Biochemist: The target is a BON domain-containing protein from a Caldilineaceae bacterium, possibly just one domain of it, and the binder is a nanobody.

Target sequence: MRIPFLTKRFNDNALDQCVMVSLESDGLIDVTRLAIKSDNGVITIAGRTRNVFEKKRVGNVAQQGLDAAGLRFQQIVDRIVIE

Starting nanobody: QVQLQESGGGVVGPGGSLRLACAFSGRSLIPSAWAWFRQTPGEERDFVAAISIPNGSTSYGDFVEGRFTITRDNAKNTVNLQMNFLKPEDTADYYCAAIVRKKDRPLSFYWGQGTQVTVSS

This is the structural model for those sequences.
């Protein structure tokens, strides 16, 4: 039976868009240097930030947006490089 | 006190159109972004559309397929969702969100009460 293939467990597009709009709305994060991609509820945020505080802010804002939207996800994976 | 109010929901036949609007119903704030979500009973909220105020960029959920358009009116501090070619699958409660950033504070999310859209044959 191949039901897991045909059943959407997580709404990955909604996760990506919710994170992106939350980061864009923050105003202190340069979203043009970030990439967000969700796969089965695992949200990977990659790219570059200028310092550790911006990197932590990205994670916090992403979490806040997902919580406010009430979207289920598994985890946020931080692949951000500090330049 | 800060509250959002959606309007424009209703009942329409398949292929029809509706225009949703959202505004502050009391004290206004200046949002950094507007978003629309929708929800059917027993399901999670689904992303419909968003517009970023600083750069005007827009995004849409995959199911929109070019049928909806989000626009903002900064002078009136409102957001609209034009919904065309409506399908029964679009039946849901539609929620507006305003995302506000104040200097040196976490993001604040303000939600409306929702407006029902029903597409019935």
């Amino acid at each position: 039976m191949r039901i897991p293939f045909l059943t959407k467990r997580f709404n990955d597009n909604a996760l990506d868009q919710c994170v992106m709009v939350s980061l864009e709305s923050d105003g202190l994060i340069d979203v043009t240097r970030l990439a967000i991609k969700s796969d089965n509820g695992v949200i990977t945020i990659a790219g570059r930030t200028r310092n550790v505080f911006e990197k932590k802010r990205v994670g916090n804002v992403a979490q806040q947006g997902l919580d406010a939207a009430g979207l289920r996800f598994q985890q946020i994976v931080d692949r951000i490089v500090i330049e | 006190q800060v509250q959002l109010q959606e309007s424009g929901g209703g009942v329409v036949g398949p292929g029809g159109s509706l225009r949703l609007a959202c505004a502050f119903s009391g004290r206004s704030l200046i949002p950094s972004a507007w978003a629309w979500f929708r929800q059917t009973p027993g399901e999670e909220r689904d992303f419909v559309a968003a517009i970023s105020i600083p750069n005007g960029s827009t995004s849409y959920g995959d199911f929109v397929e070019g049928r909806f358009t989000i626009t903002r009116d900064n002078a009136k501090n409102t957001v609209n969702l034009q919904m065309n070619f409506l399908k029964p699958e679009d039946t849901a409660d539609y929620y507006c969100a305003a995302i506000v950033r104040k200097k040196d504070r976490p993001l604040s999310f303000y939600w409306g009460q929702g407006t029902q859209v029903t597409v019935s044959s």

Where is the site?

Structural biologist: It covers the target's helical residues from N13 to D26 and from R57 to A69, plus nearby loops. The nanobody meets it with framework residues and all three CDR loops. Numbering is sequential along each chain, not an antibody scheme. Every structure and binding effect here is predicted by computation, not measured in a laboratory.

Biochemist: Call the best design so far the reference, and make each trial on it. What impact does the nanobody substitution F109I have on binding strength?

Structural biologist: F109, in CDR3, lies against the target's G65 and A68. Predicted binding strength falls sharply. The variant has no reliable bound pose. Glycine and alanine leave a shallow surface, which a flat ring probably covers better than isoleucine does.

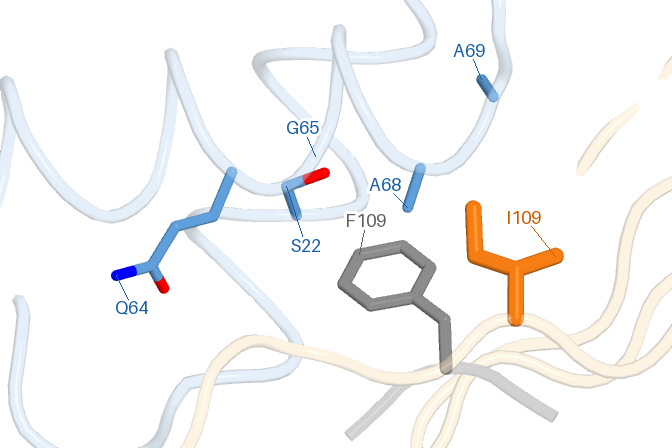
F109I near target G65, A68 and A69, with the old side chain gray, the new one orange and target residues blue. Dashes in these pictures mark polar contacts in a single prediction; the text goes by what most predictions agree on, which may be fewer bonds.

Biochemist: What's the verdict on L107K?

Structural biologist: L107, also in CDR3, rests on target S22. The prediction is very unfavourable, with much weaker binding. Again no dependable pose emerges, so I can only suggest that a charged amine is costly to bury where leucine sat.

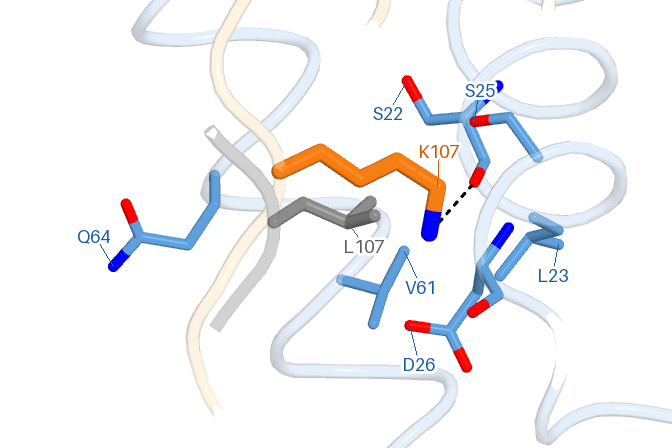
L107K with target S22, D26 and V61.

Biochemist: Tell me whether S32L helps or compromises binding.

Structural biologist: S32, in CDR1, touches target S25 and hydrogen-bonds to its backbone. Modelled binding is badly compromised. The complex is too uncertain to read contacts from, but leucine's side chain cannot make that hydrogen bond, which may contribute.

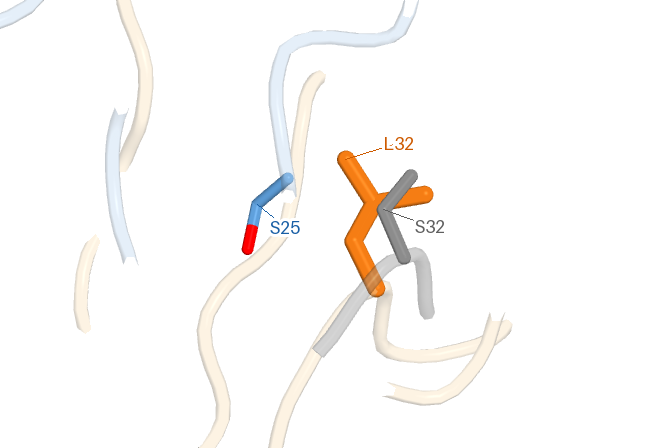
S32L beside target S25.

Biochemist: Where does S57R stand relative to the reference?

Structural biologist: The nanobody's S57, in CDR2, only grazes target E24. The variant is predicted to be far ahead, and becomes the reference. Arginine lies against E24 and forms a salt bridge with it. Its length and positive charge probably let it use a carboxylate that serine hardly reaches.

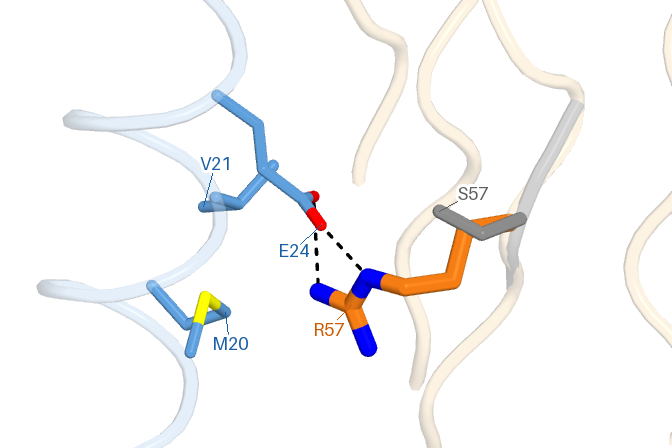
S57R with target M20, V21 and E24.

Biochemist: How does A50P bind compared with that new reference?

Structural biologist: A50, in CDR2, sits on target V21. The variant is expected to bind far more weakly. Proline touches target Q17 as well as V21, and nanobody F47 gains target C18, but the hydrogen bonds from nanobody S59 to Q17 and from nanobody D62 to target N13 disappear. The ring may distort the strand or shift the docking.

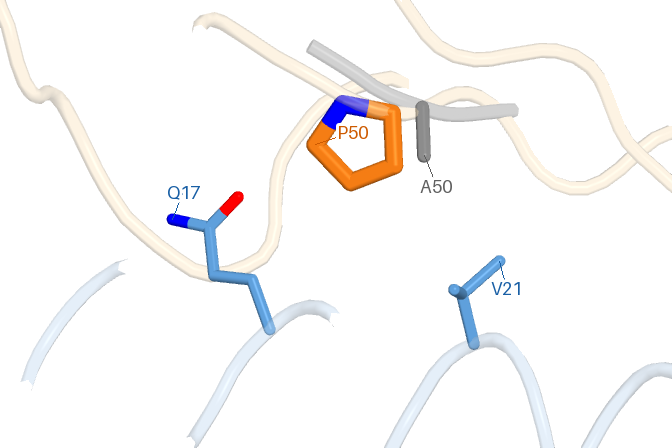
A50P with target Q17 and V21.

Biochemist: How would A50F/I99L change the interaction?

Structural biologist: A50 and CDR3's I99 both contact target V21. The pair is predicted to weaken it greatly. Both new residues still meet V21, and leucine adds target S25, but D62 loses its hydrogen bonds to target N13. Crowding around V21 is plausible, though I can't separate the two substitutions.

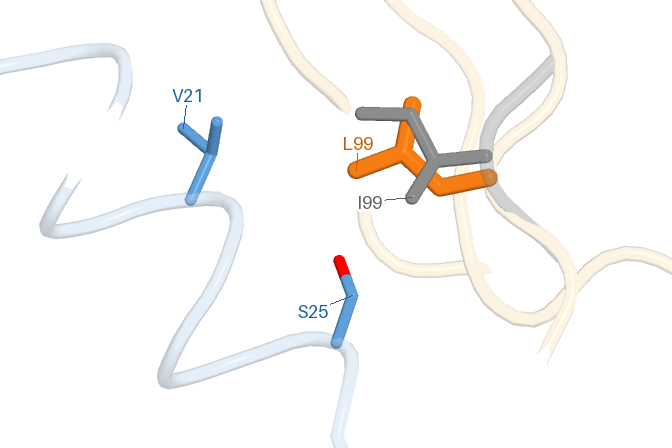
I99L, from A50F/I99L, with target V21 and S25.

Biochemist: What does S32Y do to binding strength?

Structural biologist: S32 has its hydrogen bond to the backbone of target S25. Computed binding strength drops steeply. Tyrosine still touches S25 but lacks that bond, and nanobody A50 comes off target V21. Its hydroxyl is probably held too far out to replace serine's.

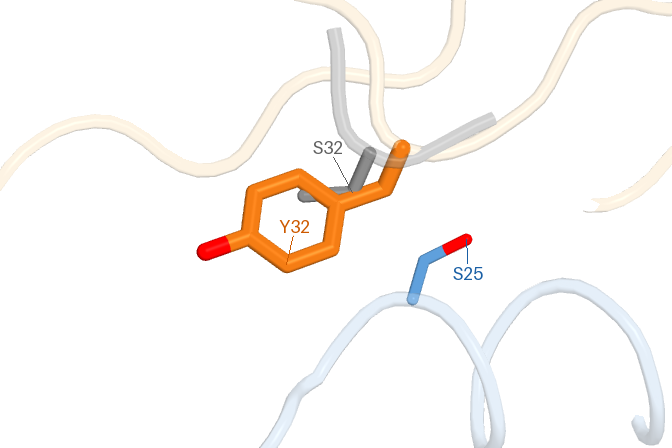
S32Y beside target S25.

Biochemist: And the verdict on A50L?

Structural biologist: Alanine contacts target V21 with a single methyl group. The prediction is unfavourable, with weaker binding. Leucine keeps V21, but contacts shift elsewhere. Nanobody A33, F47 and S52 pick up target V21, N13 and E24 respectively, while S32 loses its bond to S25 and D62 loses part of its hold on N13. The extra bulk seems to reseat the nanobody.

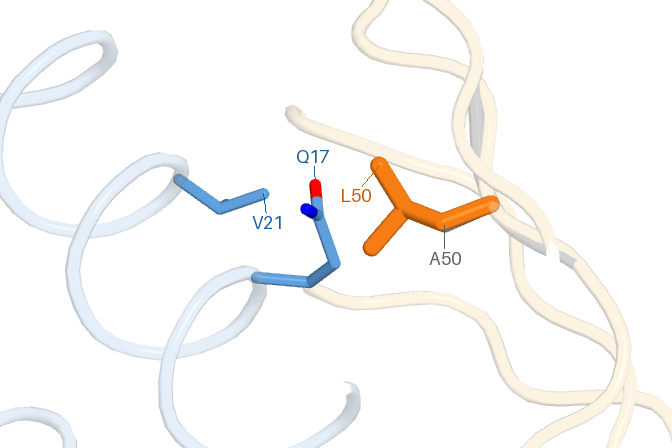
A50L with target Q17 and V21, the old binder superimposed on the new pose.

Biochemist: Does S32P aid binding or compromise it?

Structural biologist: The serine is hydrogen-bonded to target S25. Predicted binding is compromised. Proline stays against S25 but has no hydrogen to donate, and a new bond from nanobody S52 to target E24 apparently doesn't compensate.

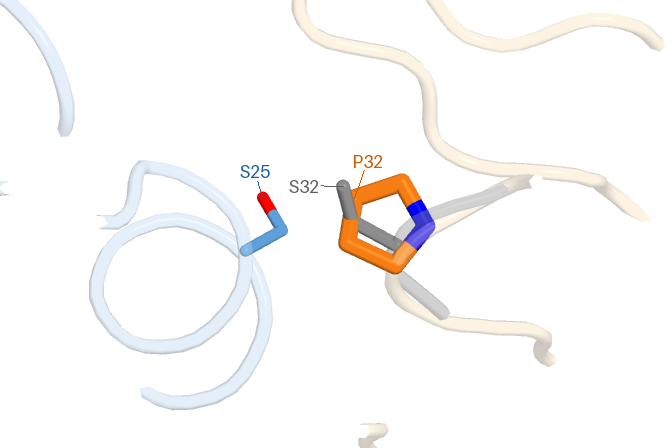
S32P beside target S25.

Biochemist: Where does I99P stand?

Structural biologist: I99 leans on target V21. The model puts this variant far behind the reference. Proline touches target V21, S22 and S25, but S32 loses its packing on S25 while gaining a bond to target E24's backbone. A50 leaves V21, and D62 loses its backbone bond to N13. Proline may reshape the base of CDR3 and unsettle its neighbours.

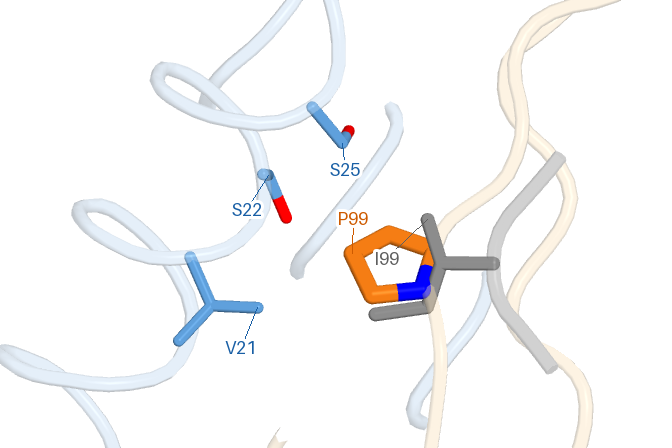
I99P with target V21, S22 and S25.

Biochemist: Describe how S52Y/P106M binds compared with the reference.

Structural biologist: S52, in CDR2, contacts target E24, and P106, in CDR3, contacts target Q64. The variant is predicted to bind much more weakly. Both replacements keep those partners, yet A50 loses target V21 and D62 loses its hydrogen bonds to N13. Either larger side chain could be displacing the nanobody.

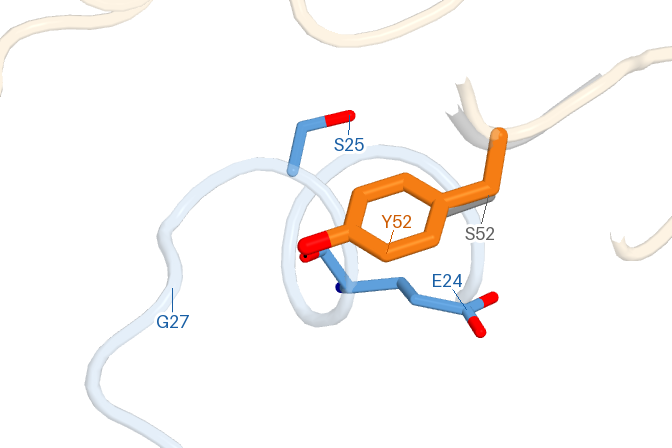
S52Y, from S52Y/P106M, with target E24, S25 and G27.

Biochemist: How would L107Y change the interaction?

Structural biologist: In this reference, L107 touches target S22 and S25, and its backbone hydrogen-bonds to target Q64. Tyrosine is expected to weaken the interaction greatly. It keeps S22 and S25, reaches target V61 and D26, and hydrogen-bonds to D26. However, the Q64 bond goes, and D62 lets go of N13. Fitting the ring may tilt the nanobody, so local gains cost contacts elsewhere.

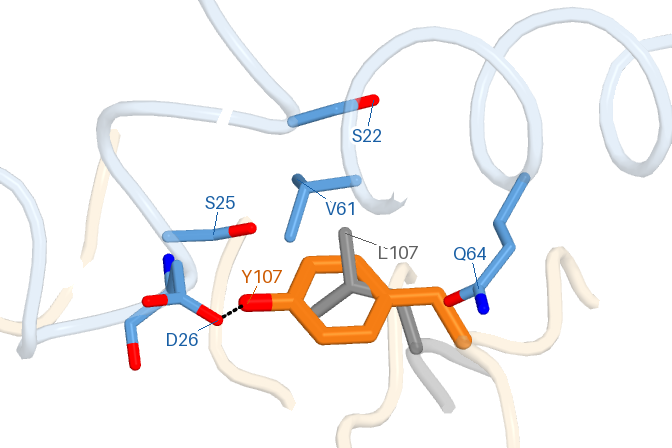
L107Y with target S22, S25, D26, V61 and Q64.

Biochemist: What is the impact of S32G/F109V?

Structural biologist: S32 bonds to target S25, while F109 here covers target G65, A68 and A69. Predicted binding strength decreases. Glycine scarcely meets S25, valine keeps only A68, and I99 loses target V21. Both substitutions remove contact, so neither takes the blame alone. The contacts don't explain why this pair costs less than F109I did.

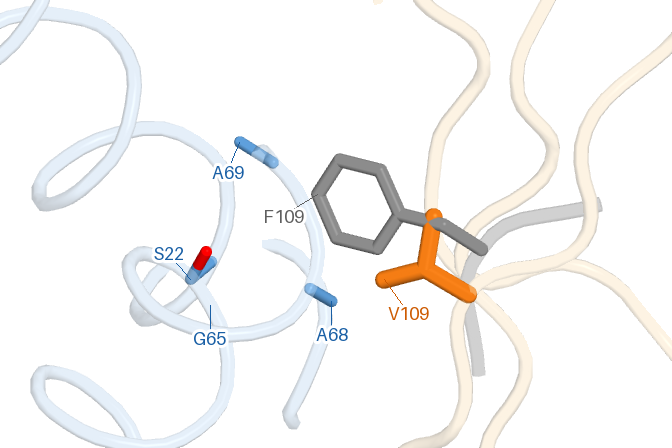
F109V, from S32G/F109V, with target G65, A68 and A69.

Biochemist: What's the verdict on S32N/V100I?

Structural biologist: S32 bonds to the backbone of target S25, and V100, in CDR3, has no consistent target contact. The prediction is favourable: binding improves, and this becomes the reference. Asparagine keeps both the packing and the hydrogen bond, as a short amide can, while I100 also lacks a lasting contact. These contacts don't explain the gain, and either substitution could be responsible.

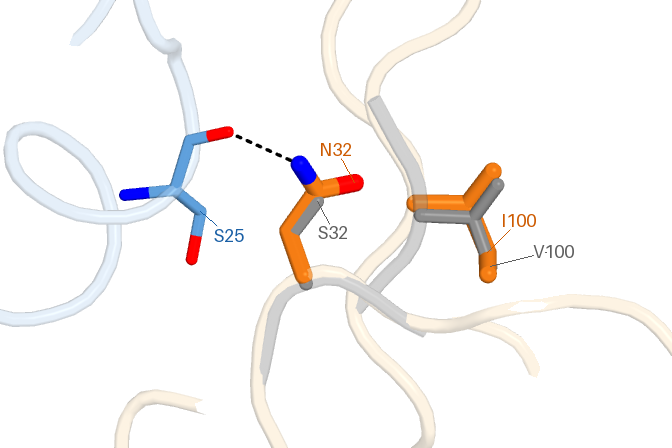
S32N/V100I, with target S25.

Biochemist: Tell me whether A33V strengthens or compromises binding.

Structural biologist: A33, in CDR1, just brushes target V21 and S25. Computed binding is severely compromised. Valine settles against S25, and nanobody F47 gains V21. Those additions don't account for the loss, though a branched side chain might strain this spot.

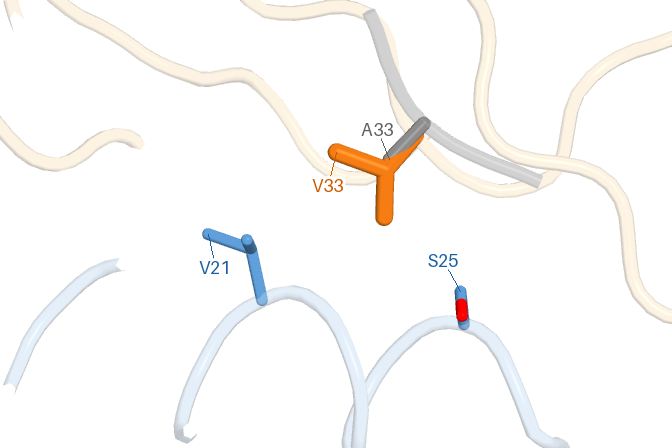
A33V with target V21 and S25.

Biochemist: Where does S52V stand against the reference?

Structural biologist: In the current reference, S52 makes only glancing contact with target E24. The variant is predicted to come out ahead, and is carried forward. Valine packs against E24, and nanobody P106 gains contact with target Q64. It probably fills a small gap beside the glutamate's carbon chain.

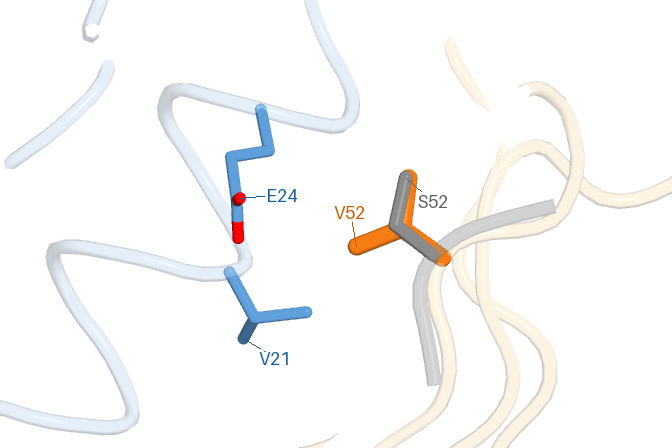
S52V with target V21 and E24.

Biochemist: How does V52F bind by comparison?

Structural biologist: V52 now rests on target E24. The variant is modelled as binding far more weakly. Phenylalanine touches both E24 and target V21, and F47 also reaches V21, but A50 loses it. A50 lost the same contact in the trial containing S52Y, which suggests an aromatic ring is too big here.

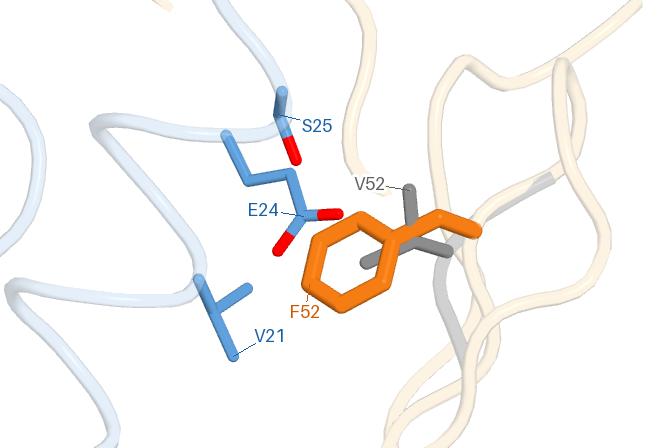
V52F with target V21, E24 and S25.

Biochemist: How would F109G change the interaction?

Structural biologist: F109 lies across target A68 and A69 in this reference. Glycine is predicted to weaken the interaction greatly. It hardly reaches A68, and I99 loses target V21, as it did with S32G/F109V. The ring may both cover the helix and support neighbouring CDR3 residues.

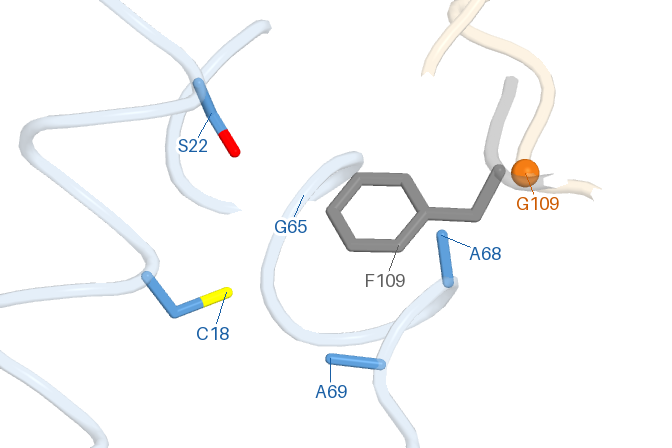
F109G with target G65, A68 and A69.

Biochemist: What impact does N32E have on binding strength?

Structural biologist: N32 touches target S25 and hydrogen-bonds to its backbone. Predicted binding strength decreases. Glutamate keeps the touch but loses the bond, probably because a carboxylate cannot donate one. Nanobody R101 gains a bond to target D26's backbone, but R101 and L107 lose theirs to target Q64, and I99 leaves V21.

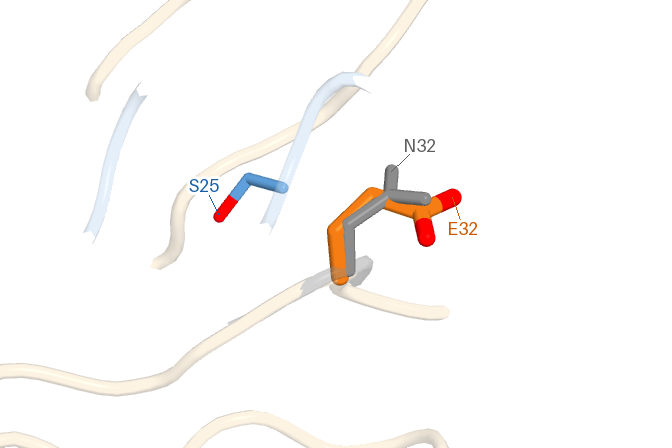
N32E beside target S25.

Biochemist: Which design is best overall?

Structural biologist: The one carrying S32N/S52V/S57R/V100I. It is predicted to bind far better than the start, with a confidently modelled interface.

Final nanobody: QVQLQESGGGVVGPGGSLRLACAFSGRSLIPNAWAWFRQTPGEERDFVAAIVIPNGRTSYGDFVEGRFTITRDNAKNTVNLQMNFLKPEDTADYYCAAIIRKKDRPLSFYWGQGTQVTVSS

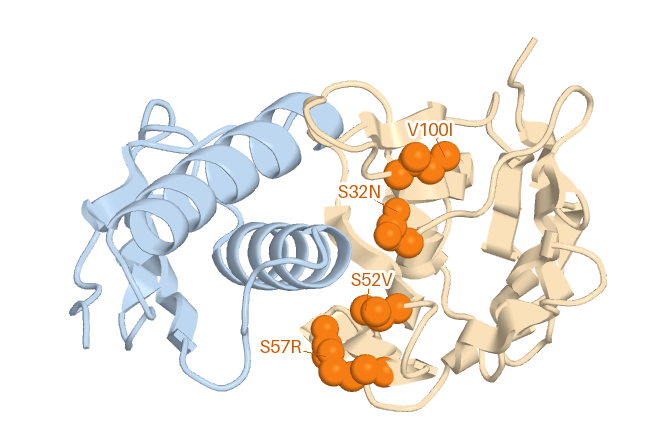
The final complex, with the target pale blue, the nanobody pale orange and side chains that differ from the start as orange spheres.

Biochemist: So what does this target want from a binder?

Structural biologist: The predictions favor a long, positive side chain at nanobody position 57 and a compact valine at 52, both meeting target E24. At 32 they favor a short hydrogen-bond donor, asparagine or serine, for the backbone of target S25. Around target V21 they favor keeping A33 and A50 small and retaining I99. They also favor leucine at 107, against target S22, and phenylalanine at 109, over target A68 and A69.

Other contacts go untested by substitution. Nanobody D46, S59 and D62 hydrogen-bond to target N11, N13 and Q17 respectively. Nanobody E44 and R101 form salt bridges with target R72 and D26, although R101 also sits near the target's like-charged R57. Nanobody F47 covers target A14 and Q17, while F37 and W111 meet target A69.

The predictions argue against extra bulk at 33 and 50, aromatic rings at 32, 52 and 107, proline at 32, 50 and 99, leucine or glutamate at 32, lysine at 107, and removing the ring at 109. They favor filling small gaps while preserving existing contacts, since several variants that touch more target residues locally lose hydrogen bonds elsewhere and fare worse.